# Side-chain changes in a minibinder against a DUF1878 family protein

The target is a DUF1878 family protein.

Target sequence: MVNTLESLTEPLIRIRLELLYTELLECHPEYNQLSAETDQYFKTLRDALPDQLQHTVFLYEDAQFSLQSILERSIYIQGFKDALQLFSELQNSSI

Starting binder sequence: MSNEELVEELNKLADEIIKKIMKKDKNISVYEVLSLSGQLAGLIFAAKDNKELLEKMIKFFKDFLKQ

Here is the predicted structure of the unmutated complex.
């Protein structure tokens, strides 16, 4: 059941994430500024680290991206599940 | 319209609702938007086999967008 729900929602989640980030880029200039500043701060820190740590930094950045993707999808799916639960409860109340 | 066509229309209206909320609330968090987007998708999915309910939801979503 859970794997079926993930398969059912995955195409819609992709579209919804694209909508979200497009709207942020177009209509939220503070987000754009903070995103650019964060990227620059990270680059400065990365460039100051010794060569022996560069692979570890890469793994850290890759892991952070993966964690963010998992969290985004989990939040969306949880909202979806909450709506199904609420709908079921309202139908059972017979109001 | 078929139930599938009504569901497709509702998902388009849900996208417009999300855009309206994000434009109106410049401080809304990404997580709140994602949760709301999931909730709207879940409501539409729950109603997918009930044409009368789908038609009522279309009216409700359109009325929200007029405000």
């Amino acid at each position: 059941m859970v794997n079926t729900l993930e398969s059912l929602t995955e195409p819609l989640i992709r579209i919804r994430l694209e909508l979200l980030y497009t709207e942020l880029l177009e209509c939220h200039p503070e987000y754009n500024q903070l995103s650019a500043e964060t990227d620059q701060y990270f680059k400065t820190l990365r460039d100051a680290l010794p060569d022996q740590l560069q692979h570890t930094v890469f793994l850290y950045e890759d892991a952070q991206f993966s964690l963010q993707s998992i969290l985004e999808r989990s939040i969306y799916i949880q909202g979806f599940k909450d709506a199904l639960q609420l709908f079921s409860e309202l139908q059972n109340s017979s109001i | 319209m078929s139930n599938e066509e009504l569901v497709e229309e509702l998902n388009k209206l849900a996208d417009e609702i999300i855009k309206k909320i994000m434009k109106k609330d410049k401080n809304i968090s990404v997580y709140e938007v994602l949760s709301l987007s999931g909730q709207l998708a879940g409501l539409i999915f729950a109603a997918k086999d009930n044409k009368e309910l789908l038609e009522k939801m279309i009216k409700f979503f359109k009325d929200f967008l007029k405000q």

All structures and binding effects described here are computed rather than measured, and may be mistaken.

## 1. M22R+V33L

The M22R+V33L variant is predicted to bind the target less strongly than the starting sequence. In the binder's first helix, M22 lies against target L20, E23 and L24 and makes a backbone hydrogen bond to H28; arginine keeps only L24. In the second helix, L33 meets target L20 just as valine did. The thinner contact at position 22 is a plausible cause, and the starting sequence remains the parent.

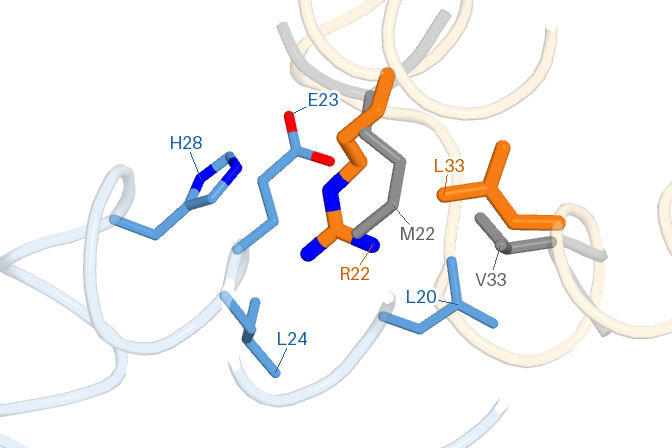
M22R+V33L near target L20, E23, L24 and H28, with old side chains in gray, new ones in orange and target residues in blue. In every panel, a dashed line is a polar contact in that particular model; only those that persist from model to model count as bonds in the text.

## 2. K23R+F45W

With K23R+F45W, predicted binding improves. Binder K23 touches target E23 and C27, whereas arginine gives up C27 and forms a salt bridge with E23. In the second helix, W45 retains the phenylalanine's contacts with target L8 and F80, and its larger ring also reaches L84. Either the charge pair or the wider hydrophobic cover could be responsible. Both mutations enter the parent sequence.

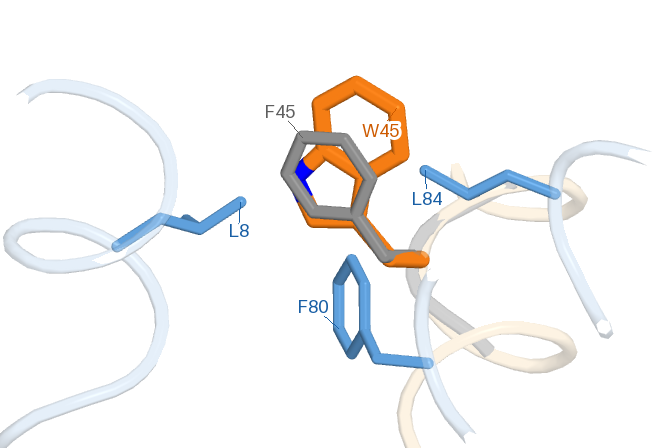
F45W with target L8, F80 and L84.

## 3. K26Y+S37D

The computed verdict on K26Y+S37D is reduced binding. In the loop after the binder's first helix, K26 hydrogen-bonds to the backbone of target C27; tyrosine instead rests against H28 and makes a backbone hydrogen bond with it. In the second helix, D37 keeps the serine's contact with target Y76 and adds a salt bridge to R16, while binder N11 loses its hydrogen bonds to that arginine. These exchanges do not clearly explain the decline, and neither mutation is kept.

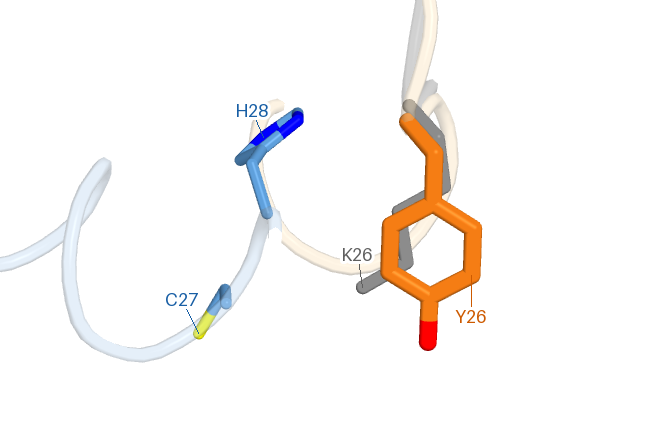
K26Y beside target C27 and H28.

## 4. K19H+L34V

Following K19H+L34V, the target is expected to be bound far worse than by the parent sequence. Binder K19 only grazes target E23, and histidine sits more fully against it, although it is usually uncharged. L34, in the second helix, contacts target L17, L20 and E72; the shorter valine keeps L17 but exchanges the others for I75 and Y76. Leucine's reach may matter here, but the two effects cannot be separated. The parent is unchanged.

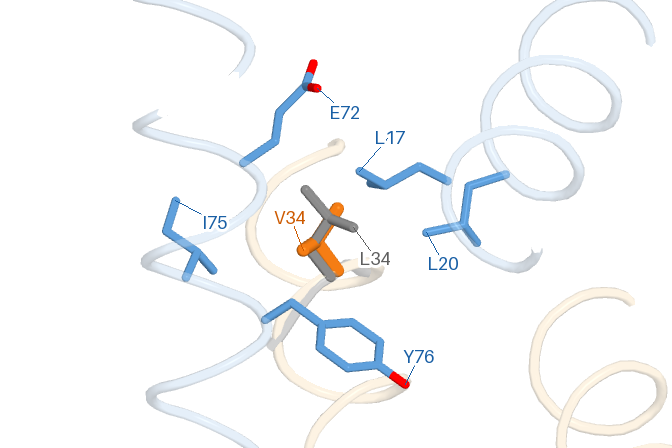
L34V among target L17, L20, E72, I75 and Y76.

## 5. A14Q+G42L

When A14Q+G42L is assessed, the variant is predicted to bind much less strongly than the parent, and no reliable complex emerges. Binder A14 lies at the fringe of target R16, and G42 sits just off target F80, A83 and L84. Such sparse contact need not mean spare room: small residues often let helices approach closely, and larger ones may hold them apart. The pair is discarded.

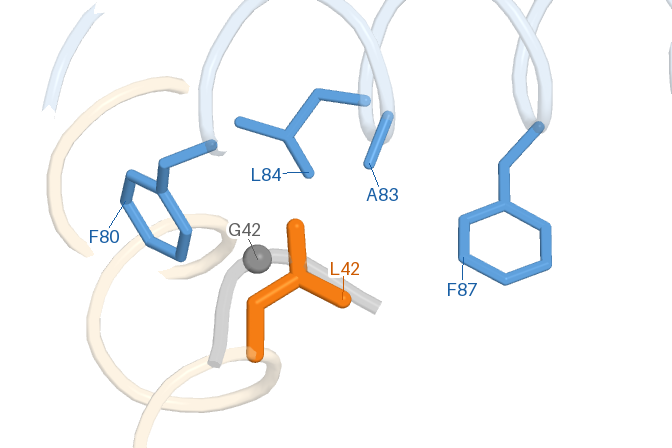
G42L facing target F80, A83, L84 and F87.

## 6. D15L+M22E

For D15L+M22E, modelled binding becomes much worse. Leucine at binder position 15 forfeits the salt bridge to target R16, touching L19 and L24 instead. Glutamate at 22 only brushes target L24 and H28, and brings a negative charge into the neighbourhood of E23. The binder also shifts on the target, and its R23 loses the salt bridge to E23. Both mutations plausibly mismatch the local chemistry, and the parent stands.

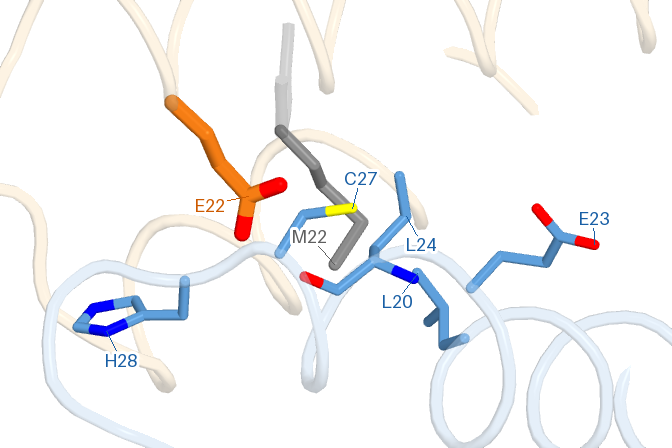
M22E with target L20, E23, L24, C27 and H28.

## 7. V30F+S37D

The prediction for V30F+S37D is essentially unchanged binding. Early in the binder's second helix, phenylalanine extends the valine's contact with target L20 to Y21 and L24. D37 forms a salt bridge with target R16, touches L20 and hydrogen-bonds to Y76. However, binder N11 again loses its bonds to R16, and D15 leaves target L19. Gains and losses may cancel, and the parent is retained.

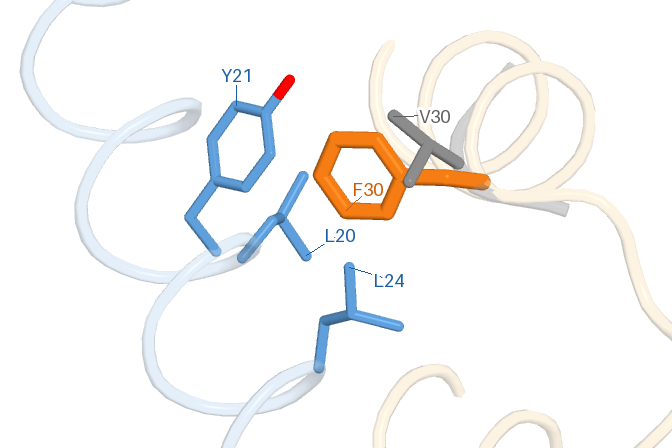
V30F against target L20, Y21 and L24.

## 8. G42R+A47P

After G42R+A47P, the target is predicted to be bound far more poorly than by the parent, with no dependable binding geometry. Arginine puts a long, charged chain where binder G42 faces the nonpolar target residues F80, A83 and L84. Proline replaces A47, at the edge of target F87, and could distort the second helix because it lacks a backbone amide hydrogen. Either might suffice, and neither is carried forward.

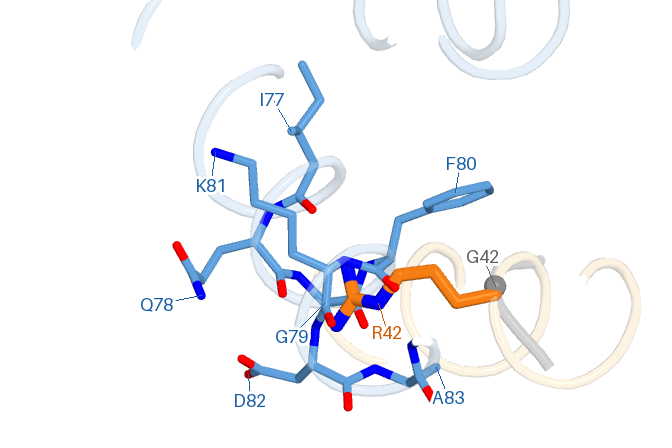
G42R laid onto the earlier design's pose, beside the target stretch from I77 to L84.

## 9. N11D+Y31D

The N11D+Y31D variant is expected to bind much more weakly than the parent, and its placement is uncertain. Binder N11 hydrogen-bonds to target R16, a partner that aspartate could in principle suit. Binder Y31 covers target L71 and I75, hydrophobic side chains to which a short carboxylate offers little. Chemistry therefore points to position 31, though the pairing cannot establish this. The parent stays as it is.

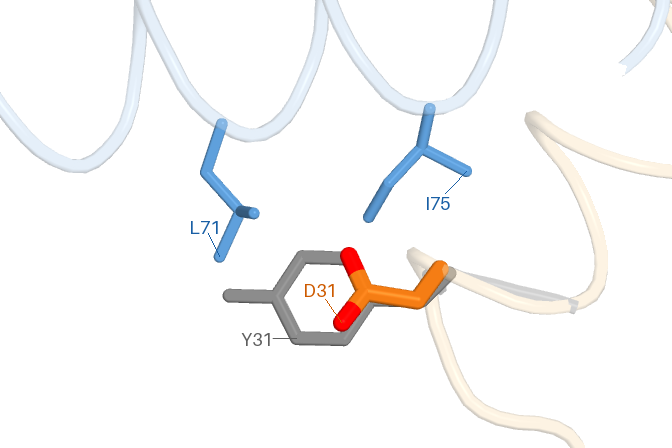
Y31D laid onto the earlier design's pose, near target L71 and I75.

## 10. M22K+W45I

In the case of M22K+W45I, computed binding falls sharply, leaving no trustworthy model of the complex. Lysine is another charged replacement for binder M22, which lies across target L20, E23 and L24. Isoleucine is hydrophobic, but probably too compact to span target L8, F80 and L84 as binder W45 does. The variant is set aside.

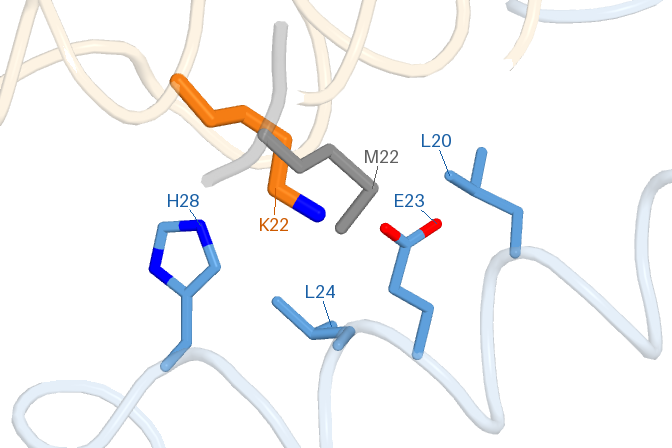
M22K with target L20, E23, L24 and H28.

## 11. Y31E+Q39N

The modelled verdict on Y31E+Q39N is greatly reduced binding, without a credible docked arrangement. Glutamate, like aspartate before it, replaces the binder ring that covers target L71 and I75 with a charge. Asparagine shortens binder Q39 by one methylene and may no longer reach across target G79, which has no side chain to meet it. Both mutations are dropped.

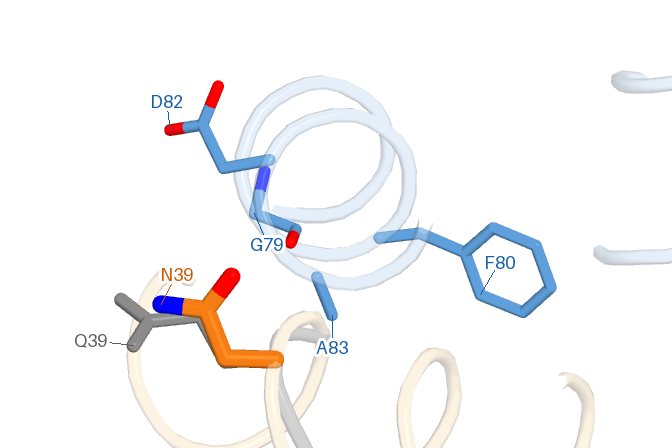
Q39N laid onto the earlier design's pose, near target G79, F80, D82 and A83.

## 12. S37D+A41Y

Following S37D+A41Y, the target is predicted to be bound better than by the parent. D37 again pairs with target R16, touches L20 and hydrogen-bonds to Y76. One helical turn along, binder A41 touches target F80, whereas tyrosine reaches L12 and R16 and hydrogen-bonds to the latter. Binder N11 lets go of R16, but D15 now lies against it.

Since S37D brings no net gain in rounds 3 and 7, the tyrosine, or its cooperation with D37 around the arginine, is the likelier source of improvement. Both mutations join the parent sequence.

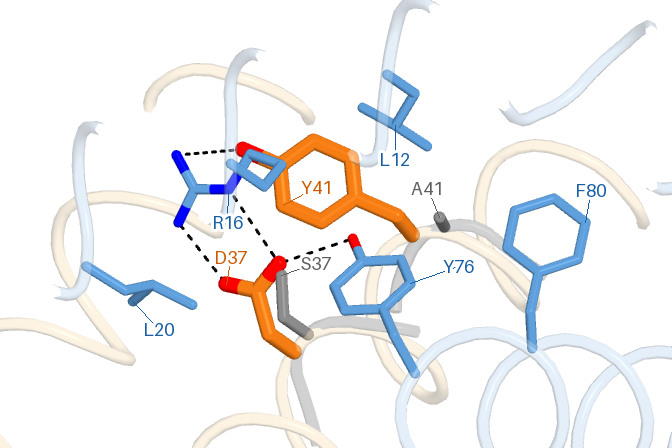
S37D+A41Y with target L12, R16, L20, Y76 and F80.

## 13. D37W+G38K

On assessment, D37W+G38K is predicted to bind far less strongly than the new parent, and cannot be placed with confidence. Tryptophan removes the binder carboxylate that engages target R16 and Y76. Lysine adds length and charge at binder G38, which skims target Y76, G79 and F80. Lost polar bonds and crowding are both reasonable explanations. The parent is kept.

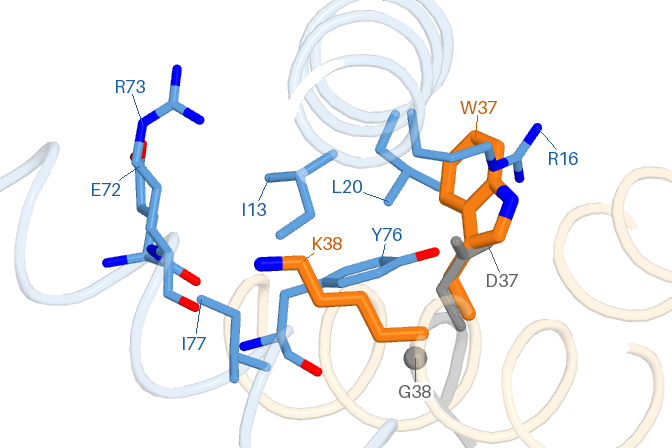
D37W+G38K laid onto the earlier design's pose, among target I13, R16, L20, E72, R73, Y76 and I77.

## 14. A46K+A47L

With A46K+A47L, expected binding deteriorates greatly, and the models give no convincing complex. Late in the binder's second helix, A46 rests against target F87 and A47 lies at its margin. Enlarging both alanines, and charging one, may leave too little space for that ring. Neither mutation is adopted.

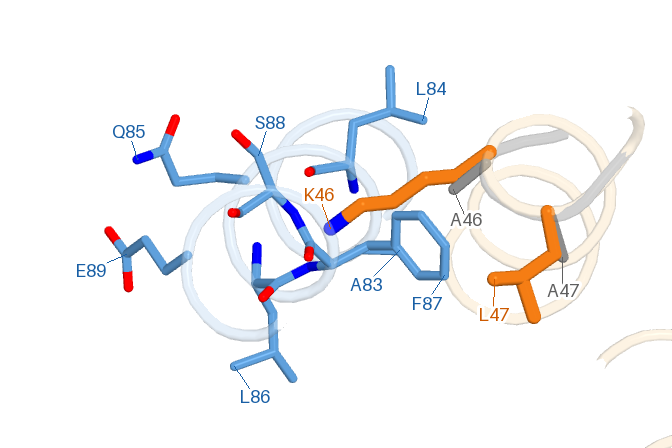
A46K+A47L laid onto the earlier design's pose, beside target residues A83 to E89, including F87.

## 15. Y41A+W45Y

The predicted result of Y41A+W45Y is reduced binding. Restoring alanine at binder position 41 regains target F80 but gives up L12 and the hydrogen bond to R16. Binder D37 also loses target L20 and its hydrogen bond to Y76. At position 45, tyrosine contacts target L8 and F80, where the parent's tryptophan contacts F80 and L84. The thinner network around R16 seems the likelier cost, and the parent is unchanged.

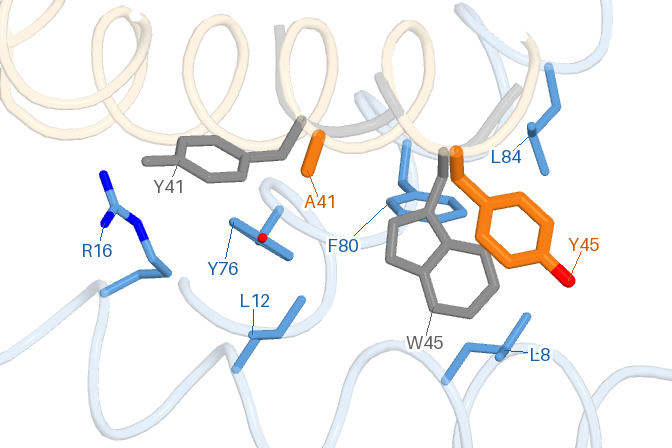
Y41A+W45Y with target L8, L12, R16, Y76, F80 and L84.

## 16. Y41L+L43M

After Y41L+L43M, the target is expected to be bound much less well than by the parent. Leucine at binder position 41 meets target Y76 and F80 rather than L12 and R16, and has no hydroxyl for hydrogen bonding. Binder D15 also makes less contact with R16. Methionine at 43 only just reaches target A83, against which leucine sits firmly. Hydrophobicity alone thus appears insufficient for this pair of sites, and the variant is not kept.

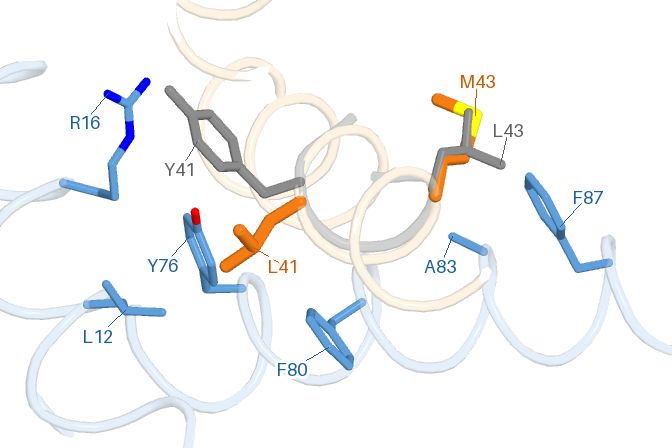
Y41L+L43M with target L12, R16, Y76, F80, A83 and F87.

## 17. R23L+Q39N

The R23L+Q39N variant is modelled as binding far more weakly than the parent, with no well-supported position on the target. Leucine cannot maintain the salt bridge from binder R23 to target E23, and asparagine again shortens the binder side chain lying over target G79. Q39N also features in the large decline of round 11, but is never tested alone. The parent remains in place.

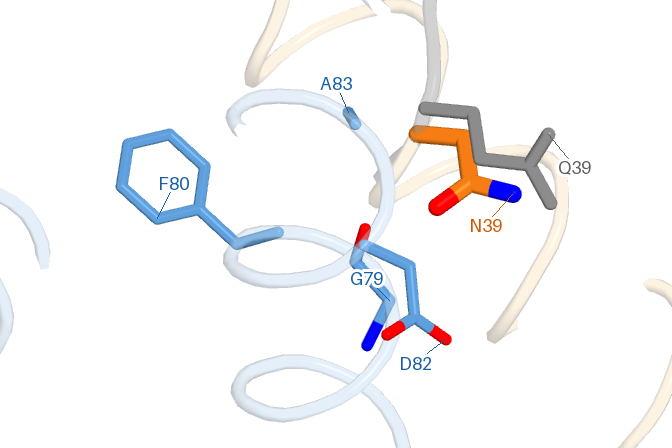
Q39N near target G79, F80, D82 and A83.

## 18. V30F+W45Y

When it comes to V30F+W45Y, predicted binding gets better. Binder V30 touches target Y21 and L24 in this parent, and phenylalanine covers L20 as well. Y45 keeps target F80 and exchanges L84 for L8. Each mutation has appeared before without a net gain, alongside a different partner and with alanine at position 41. Their value may therefore depend on context, and neither can take sole credit. Both are carried forward.

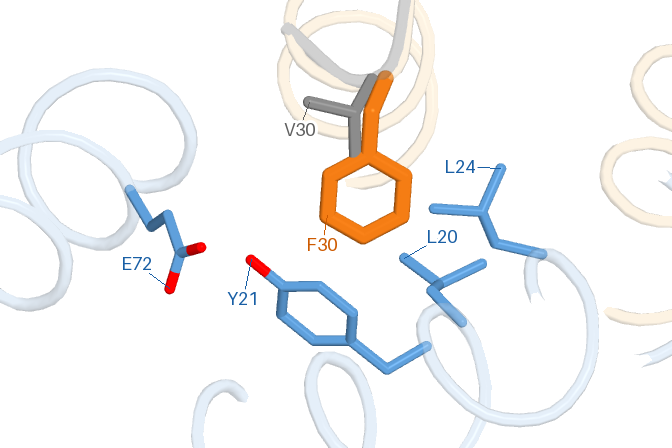
V30F with target L20, Y21, L24 and E72.

## What the predictions favor

The best design overall is that of round 18. It differs from the start by K23R+V30F+S37D+A41Y+F45Y and is predicted to bind far better, through a confidently modelled interface.

Final binder sequence: MSNEELVEELNKLADEIIKKIMRKDKNISFYEVLSLDGQLYGLIYAAKDNKELLEKMIKFFKDFLKQ

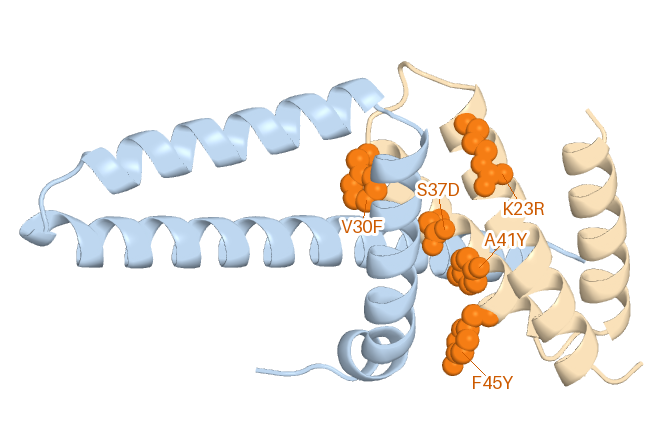
The whole final complex, with the target in pale blue, the binder in pale orange and side chains that differ from the start as orange spheres.

Because mutations are tested in pairs, the preferences of single positions are inferences. The predictions favor a largely hydrophobic second helix in the binder, with F30 over target L20, Y21 and L24, Y31 over L71 and I75, and leucines at 34 and 43 against L17 and A83, respectively. Position 45 appears to need an aromatic ring against target F80 and its neighbours. In the first helix, the uncharged M22 suits target L24.

Polar groups are favored where they meet specific partners. Target R16 takes salt bridges from binder D15 and D37 and a hydrogen bond from Y41, while D37 also bonds to target Y76 and binder R23 pairs with target E23.

The predictions disfavor charge at binder positions 22 and 31, shortening L34 or Q39, and replacing Y41 with alanine or leucine. They also favor leaving G38, G42, A46 and A47 small, probably so that the second helix can lie close along the target from G79 to F87.